# Swapping nanobody residues against GldH

The nanobody covered a patch of strands and adjoining loops on the gliding motility lipoprotein GldH from Algoriphagus. That surface mixed hydrophobic side chains with both acidic and basic ones.

Target sequence: MNNWKGWILLVFLAFTFSCSQDRVYEEFYAFQTLEWNEKDTVAFDLKDLQENRGKKLIGVRFNDEYPFSNCYIRVISRDTTGKILDNKLINVPLFDSKSGKPKGGGFGNTFTFYDTLPFELPEQTKEVVLLQYMRQENLPGLEAVGLKILK

Starting nanobody: QVQLQESGGGLVQAGGSLRLSCAASGNIFSILDMGWYRQAPGKEREFVASIRFLGSTYYADSVKGRFTISRDNAKNTVYLQMNSLKPEDTAVYYCAVFALEGRGDVDSSRYWGQGTQVTVSS

The two are predicted to dock like this:
């Protein structure tokens, strides 16, 4: 007897569990003190990445101790020699300014929001450096910051 | 302007150890990376090791497993622990940093120390 129905189910389950990865790069840096000091330059090394043409996202993990609705982040692009190729400011919303609700998804009082980088990185980029630009010596309520690059 | 002061070089027998230090001073908001290059007589300067502000490290293949880089951000100081030294490690060792002198400084420069001699006798 042909077990066709069992094979259809197994093939279907294989398709549902065979998810393609949506990214070529994703790394987070976790702040041990749950705050981001103004001098903390967070570097993401892209030297082993073959391509960086996909959409880039800045990830921010934050908690309800964060005192603002947004986070200004300076984004510095560097080549293999460390030469600065680009240096731009982005504004990442973390809480809805009207409702006060956190953006992104999370568990408990910790949330992660991915914001699309509003510009292209130079093609020669081999490192991305982030620093907070909120003009606070120590920026509380920030648990991690990350870079994600989609396919 | 950023000034770099290296120390810790000297003469050592093969298989021995030395620890180099480099302190950065001057108009510094933050330091993206600190590192070491070396130059043997008649050769071009070559990369040895570097460390980013938050601790990511990078090494030339010729020194991996033997050299360890570390930094003390409170002192703007980088260290190079050199173990299992070989005659091939003989060179002038230069401290190098990329410094941000202001919050939005786009034109940060790489700064170099004066160099410290390391000589490994066979």
């Amino acid at each position: 007897m042909n077990n066709w129905k069992g094979w259809i189910l197994l093939v279907f389950l294989a398709f549902t569990f065979s998810c393609s990865q949506d990214r070529v790069y994703e790394e987070f840096y976790a702040f041990q003190t749950l705050e981001w000091n103004e001098k903390d330059t967070v570097a993401f090394d892209l030297k082993d990445l073959q391509e960086n043409r996909g959409k880039k996202l800045i990830g921010v993990r934050f908690n309800d101790e964060y005192p603002f609705s947004n986070c200004y982040i300076r984004v510095i692009s560097r080549d293999t020699t460390g030469k600065i190729l680009d240096n731009k400011l982005i504004n990442v919303p973390l809480f809805d300014s009207k409702s006060g609700k956190p953006k992104g998804g999370g568990f408990g009082n910790t949330f992660t929001f991915y914001d699309t980088l509003p510009f292209e990185l130079p093609e020669q980029t081999k490192e991305v450096v982030l620093l907070q630009y909120m003009r606070q010596e120590n920026l509380p309520g920030l648990e991690a910051v990350g870079l994600k690059i989609l396919k | 302007q950023v000034q770099l002061q290296e120390s810790g070089g000297g003469l050592v027998q093969a298989g021995g150890s030395l620890r180099l230090s480099c302190a950065a001073s001057g108009n510094i908001f933050s330091i993206l990376d600190m590192g070491w290059y070396r130059q043997a007589p008649g050769k071009e300067r070559e990369f040895v090791a570097s460390i980013r502000f938050l601790g990511s490290t990078y090494y030339a293949d010729s020194v991996k497993g033997r050299f360890t880089i570390s930094r003390d951000n409170a002192k703007n100081t980088v260290y190079l622990q050199m173990n299992s030294l070989k005659p091939e490690d003989t060179a002038v060792y230069y401290c190098a940093v990329f410094a941000l002198e202001g919050r939005g400084d786009v034109d940060s420069s790489r700064y170099w120390g004066q160099g410290t001699q390391v000589t490994v006798s066979s």

Numbering is sequential along each chain and follows no antibody scheme. All structures and binding effects were computed, not measured, and may be mistaken.

## 1. L32W, D33Y and L100Q

In the binder's CDR1, Leu32 rested against target Thr41, Arg78 and Val129, and Asp33 formed a salt bridge with Arg78. Leu100 in CDR3 grazed target Thr41, Ile76 and Ile84. Scoring the three swaps suggested far poorer binding, so the starting design remained the incumbent. The variant could not be placed reliably. Tryptophan may have crowded the site while tyrosine removed a charge pair.

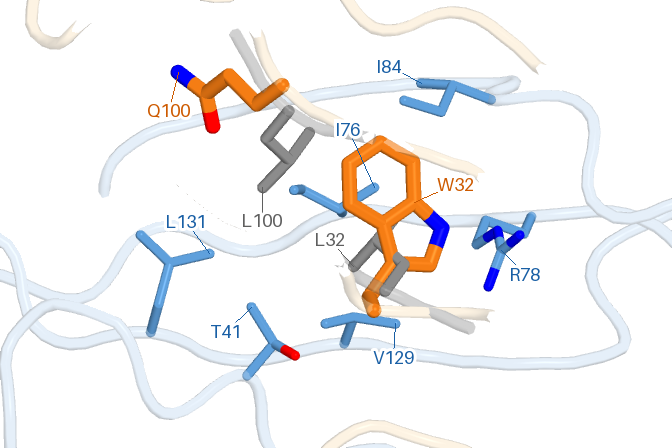
L32W and L100Q are overlaid on the earlier pose near target Thr41, Ile76 and Arg78, with old side chains gray, new ones orange and target residues blue. Dashes in these pictures mark polar contacts in a single prediction; the text counts only contacts that most of the models share.

## 2. R52K, L54Y and F98D

In CDR2, Arg52 touched target Ala43 and paired with Glu127, while Leu54 nestled among target Tyr29, Asp40, Thr41 and Val42. Phe98 in CDR3 lay against target Gly82. Together the swaps greatly weakened predicted binding and were dropped. No dependable pose emerged, though tyrosine may have been too bulky for the leucine's niche.

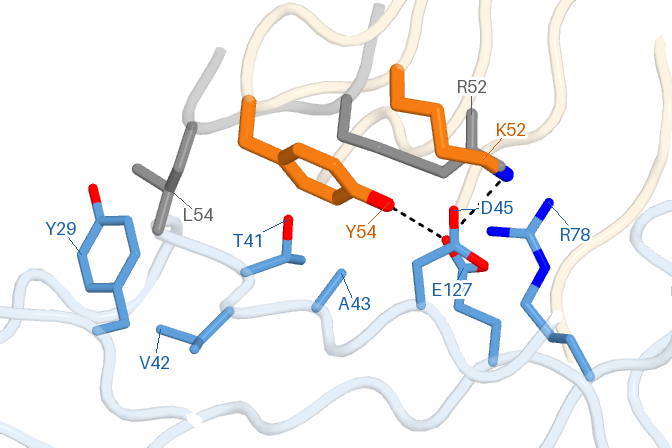
L54Y and R52K are shown with target Tyr29, Val42, Ala43 and Glu127.

## 3. F29Y

Phe29 in CDR1 leaned on target Glu38 and Lys39. With tyrosine introduced, the computed verdict was severe impairment. The binding geometry became uncertain. Since the swap added only a hydroxyl, this spot may have had little tolerance for extra length or polarity.

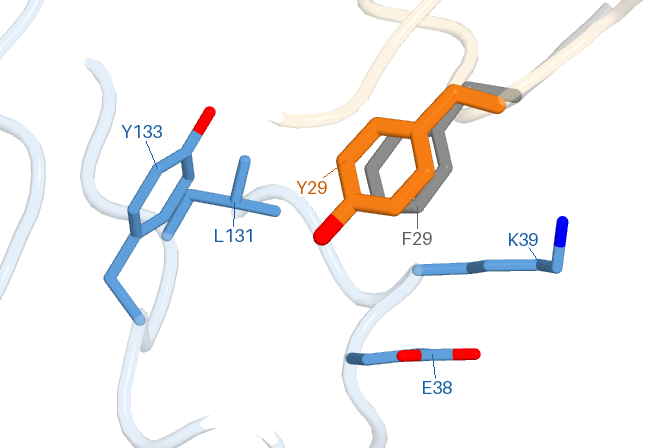
F29Y is shown beside target Glu38, Lys39, Leu131 and Tyr133.

## 4. Y58P

Tyr58 in CDR2 lay against target Asp45 and hydrogen-bonded to it. Scoring proline there suggested much poorer binding, without a trustworthy pose. Proline cannot donate that hydrogen bond, and it may also have distorted the binder's backbone.

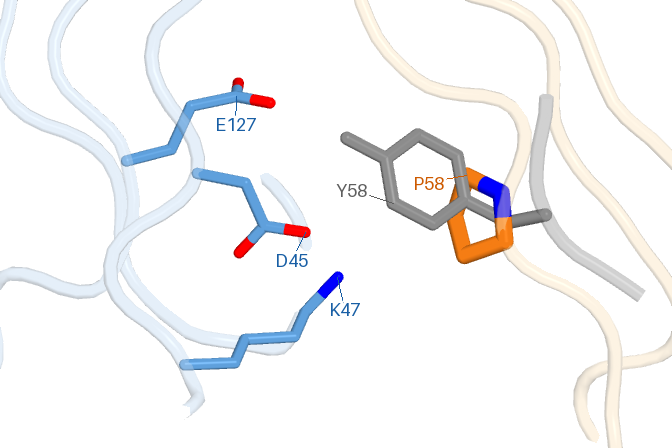
Y58P is shown with target Asp45, Lys47 and Glu127.

## 5. F53V

Phe53 in CDR2 covered target Lys39 and Asp40. Valine sharply weakened predicted binding and left the binder's placement unresolved. A short, branched side chain probably could not reach across this loop as the ring had.

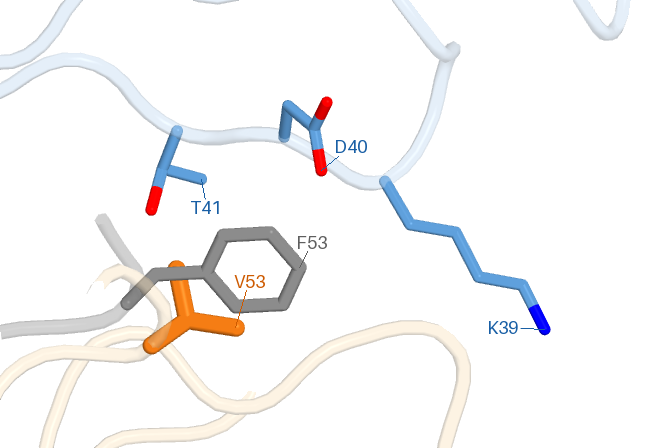
F53V is shown beside target Lys39, Asp40 and Thr41.

## 6. R52L

Binder Arg52 touched target Ala43 and bridged to Glu127, but also sat near the target's positive Arg78. With leucine in its place, the predicted verdict was heavy impairment. No reliable contacts could be read. The salt bridge was probably worth more than any relief from like-charge repulsion.

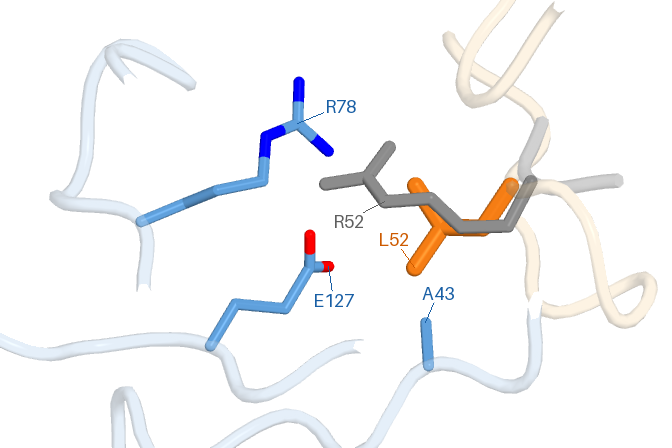
R52L is overlaid on the earlier pose with target Ala43, Arg78 and Glu127.

## 7. L32I, F53L and R103Y

Binder Leu32 contacted target Thr41, Arg78 and Val129, and binder Phe53 met Lys39 and Asp40. Arg103 in CDR3 paired with target Glu38 and rested on Tyr133. Scoring this variant suggested far poorer binding, and its pose was unsettled. Altered hydrophobic shapes or the lost charge pair could each have contributed.

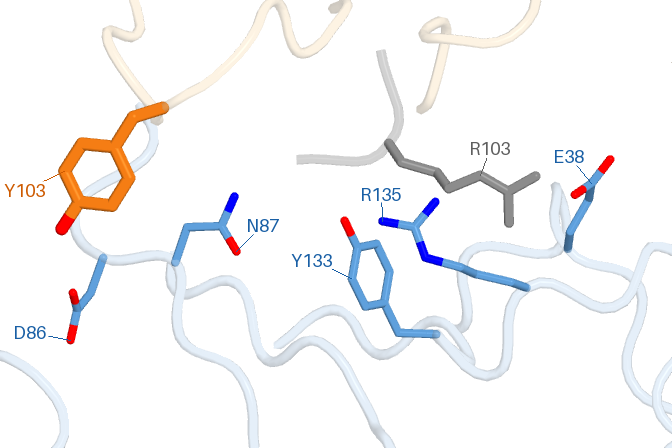
R103Y is overlaid on the earlier pose near target Glu38, Asn87 and Tyr133.

## 8. L54M, L100V and R110S

Binder Leu54 sat against target Tyr29 and Asp40 through Val42. In CDR3, Leu100 skimmed the surface around target Ile76, and Arg110 hydrogen-bonded to the backbone of target Thr81. The swaps greatly weakened modelled binding, leaving no credible complex. Serine was probably too short to keep that bond, though its effect was not isolated.

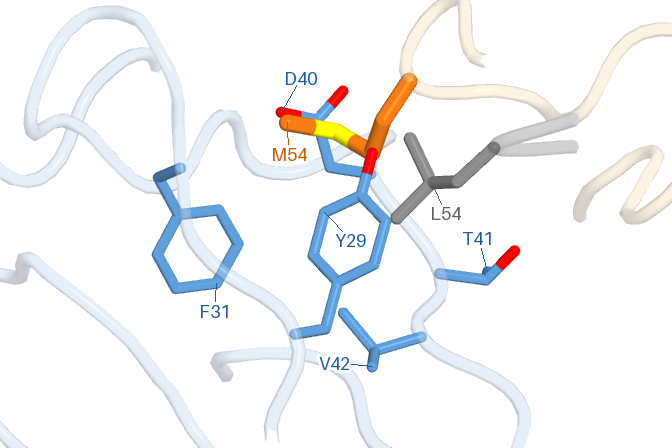
L54M is shown among target Tyr29, Phe31, Asp40, Thr41 and Val42.

## 9. L32E, L54N and R103K

Binder Leu32 and Leu54 both pressed on target Thr41 and nearby residues, while binder Arg103 engaged Glu38 and Tyr133. With these swaps introduced, the computed verdict was a large impairment. The variant had no well-defined placement. Turning two interface leucines polar seemed a likelier cause than the charge-preserving lysine.

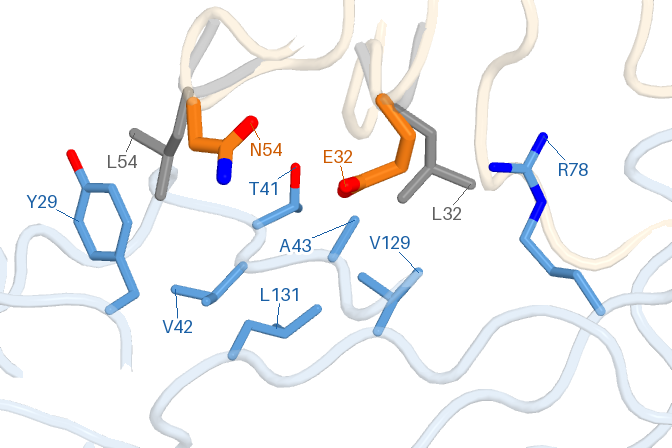
L32E and L54N are overlaid on the earlier pose with target Tyr29, Thr41, Arg78 and Val129.

## 10. F29D, F98E and R103I

Binder Phe29 lay on target Glu38 and Lys39, binder Phe98 on Gly82, and binder Arg103 reached Glu38 and Tyr133. Scoring the swaps suggested much poorer binding, with no dependable structure. Adding an acid near target Glu38 while removing its positive partner plausibly created repulsion.

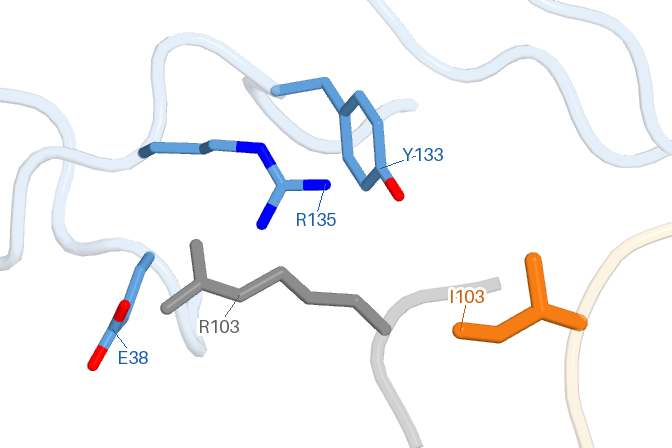
R103I is overlaid on the earlier pose beside target Glu38, Tyr133 and Arg135.

## 11. F29D

This variant changed only binder Phe29, the ring against target Glu38 and Lys39. Aspartate alone greatly weakened predicted binding, and the starting design stayed the incumbent. The pose was again uncertain. Taken with F29Y, this pointed to a preference for a nonpolar side chain, probably resting on the carbon stretches of those charged residues.

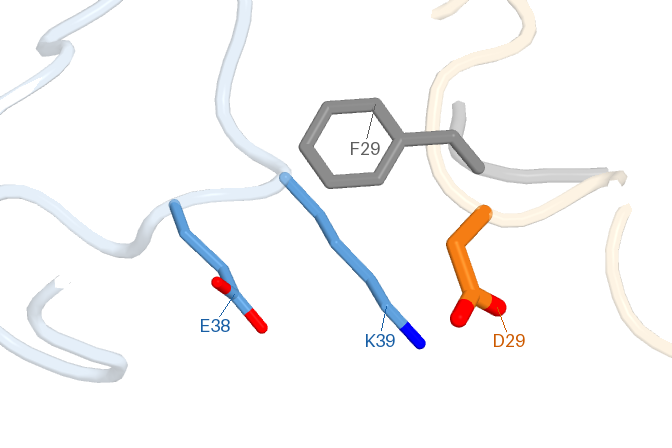
F29D is shown with target Glu38 and Lys39.

## 12. F98R, E101R and R103P

All three swaps fell in CDR3. Phe98 touched target Gly82, Glu101 had no lasting contact, and Arg103 paired with target Glu38 while leaning on Tyr133. With the swaps introduced, the predicted verdict was a large improvement, and this variant became the incumbent.

Binder Arg98 kept the Gly82 contact and added a hydrogen bond to the backbone of target Thr81, despite lying near target Arg78. Binder Pro103 gave up the salt bridge but stayed against Tyr133, and its backbone hydrogen-bonded to target Asn87. Binder Arg101 found no steady partner. Elsewhere, binder Ser108 met target Ile84, and binder Val106 lost its contact with Asn87. The loop may have settled into a better fit, stiffened by proline, but no single swap could be credited.

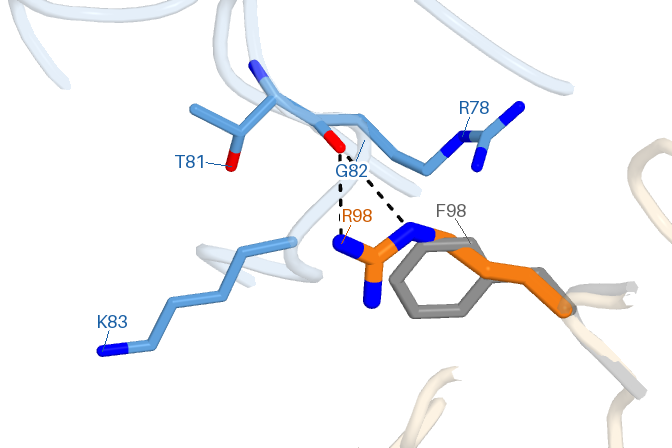
F98R is shown with target Arg78, Thr81, Gly82 and Lys83.

## 13. Y58H, L100F and D105H

In the new incumbent, binder Tyr58 hydrogen-bonded to target Asp45, Leu100 rested on target Ile76, and the backbone of Asp105 bonded to target Asn87. Scoring the swaps suggested far poorer binding, so they were discarded. No pose was convincing. Histidine may have fallen short of Asp45, or phenylalanine may have crowded Ile76.

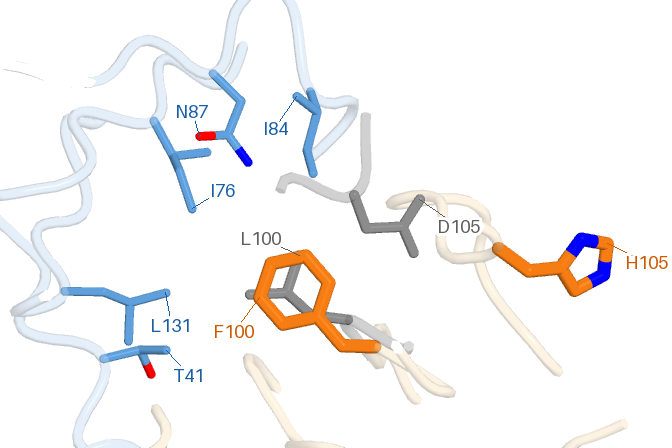
L100F and D105H are overlaid on the earlier pose near target Ile76, Ile84 and Asn87.

## 14. F29I, F53L and G104S

Binder Phe29 touched target Lys39, binder Phe53 covered Lys39 and Asp40, and Gly104 in CDR3 brushed target Arg74 and Asn87. The swaps sharply weakened predicted binding, and the complex could not be modelled with confidence. Smaller aliphatic side chains perhaps covered Lys39 less well than the rings, and losing glycine could have strained CDR3.

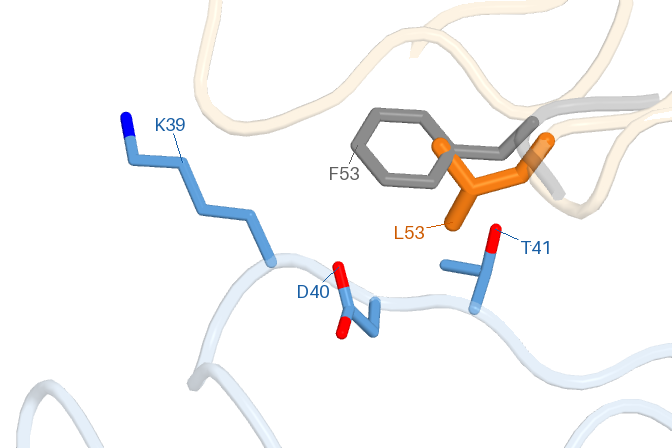
F53L is overlaid on the earlier pose with target Lys39, Asp40 and Thr41.

## 15. S30A, P103S and D105L

Ser30 in CDR1 touched target Lys39 and hydrogen-bonded to its backbone. Binder Pro103 and Asp105 both bonded through their backbones to target Asn87, with the proline also against Tyr133. With these swaps introduced, the computed verdict was severe impairment, and the incumbent stood.

Binder Ala30 lost the hydrogen bond and only grazed target Thr41, while Ser103 made no steady contact. Binder Leu105 kept the Asn87 bond and reached Tyr133, and binder Arg98 moved its hydrogen bond from the backbone of target Thr81 to that of Gly82. The leucine's new contact apparently could not offset the losses at positions 30 and 103.

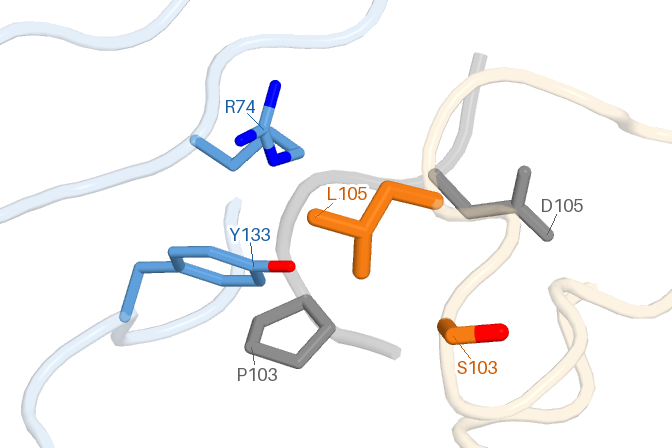
P103S and D105L are shown near target Arg74 and Tyr133, with the old binder overlaid on the new pose.

## 16. F53R

Binder Phe53 still lay across target Lys39 and Asp40. Scoring arginine there suggested better binding, and the swap was kept. Arg53 retained both contacts, adding a salt bridge to Asp40 and a hydrogen bond to the backbone of Lys39. Unlike valine or leucine, arginine probably had the reach to replace the ring, along with a tip suited to this loop's polar groups.

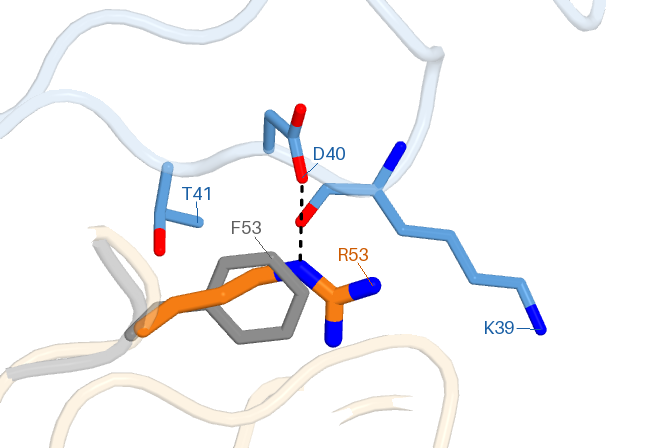
F53R is shown beside target Lys39, Asp40 and Thr41.

## What this target wants from a binder

The best design carried F53R, F98R, E101R and R103P. It had a confidently modelled interface and was predicted to bind far better than the start.

Final nanobody: QVQLQESGGGLVQAGGSLRLSCAASGNIFSILDMGWYRQAPGKEREFVASIRRLGSTYYADSVKGRFTISRDNAKNTVYLQMNSLKPEDTAVYYCAVRALRGPGDVDSSRYWGQGTQVTVSS

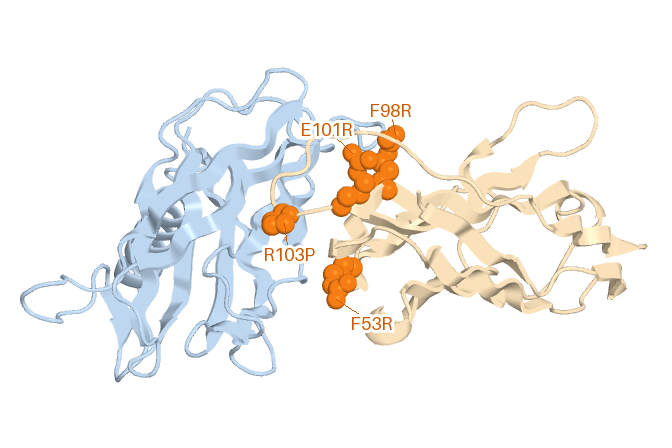
The final complex is shown with the target pale blue, the binder pale orange and the side chains changed by F53R, F98R, E101R and R103P as orange spheres.

Along target Glu38 to Val42, the predictions favored nonpolar contacts from binder Phe29, Leu32 and Leu54, a hydrogen bond from Ser30, and a long, positive side chain at 53. They also favored keeping binder Asp33, Arg52 and Tyr58 opposite target Arg78, Glu127 and Asp45, respectively. The evidence was clearest at binder positions 29, 52, 53 and 58, which were swapped singly.

In CDR3, where swaps came only in groups, the favored arrangement had Arg98 and Arg110 bonding to the backbone of target Thr81, Leu100 against target Ile76, and Ser108 bonding to the backbone of target Ile84. Binder Pro103 rested on target Tyr133 and joined Asp105 in backbone bonds to target Asn87.

The predictions argued against polarity at binder position 29, leucine at 52, short aliphatic side chains at 53 and proline at 58, and less directly against polar replacements for Leu32 and Leu54.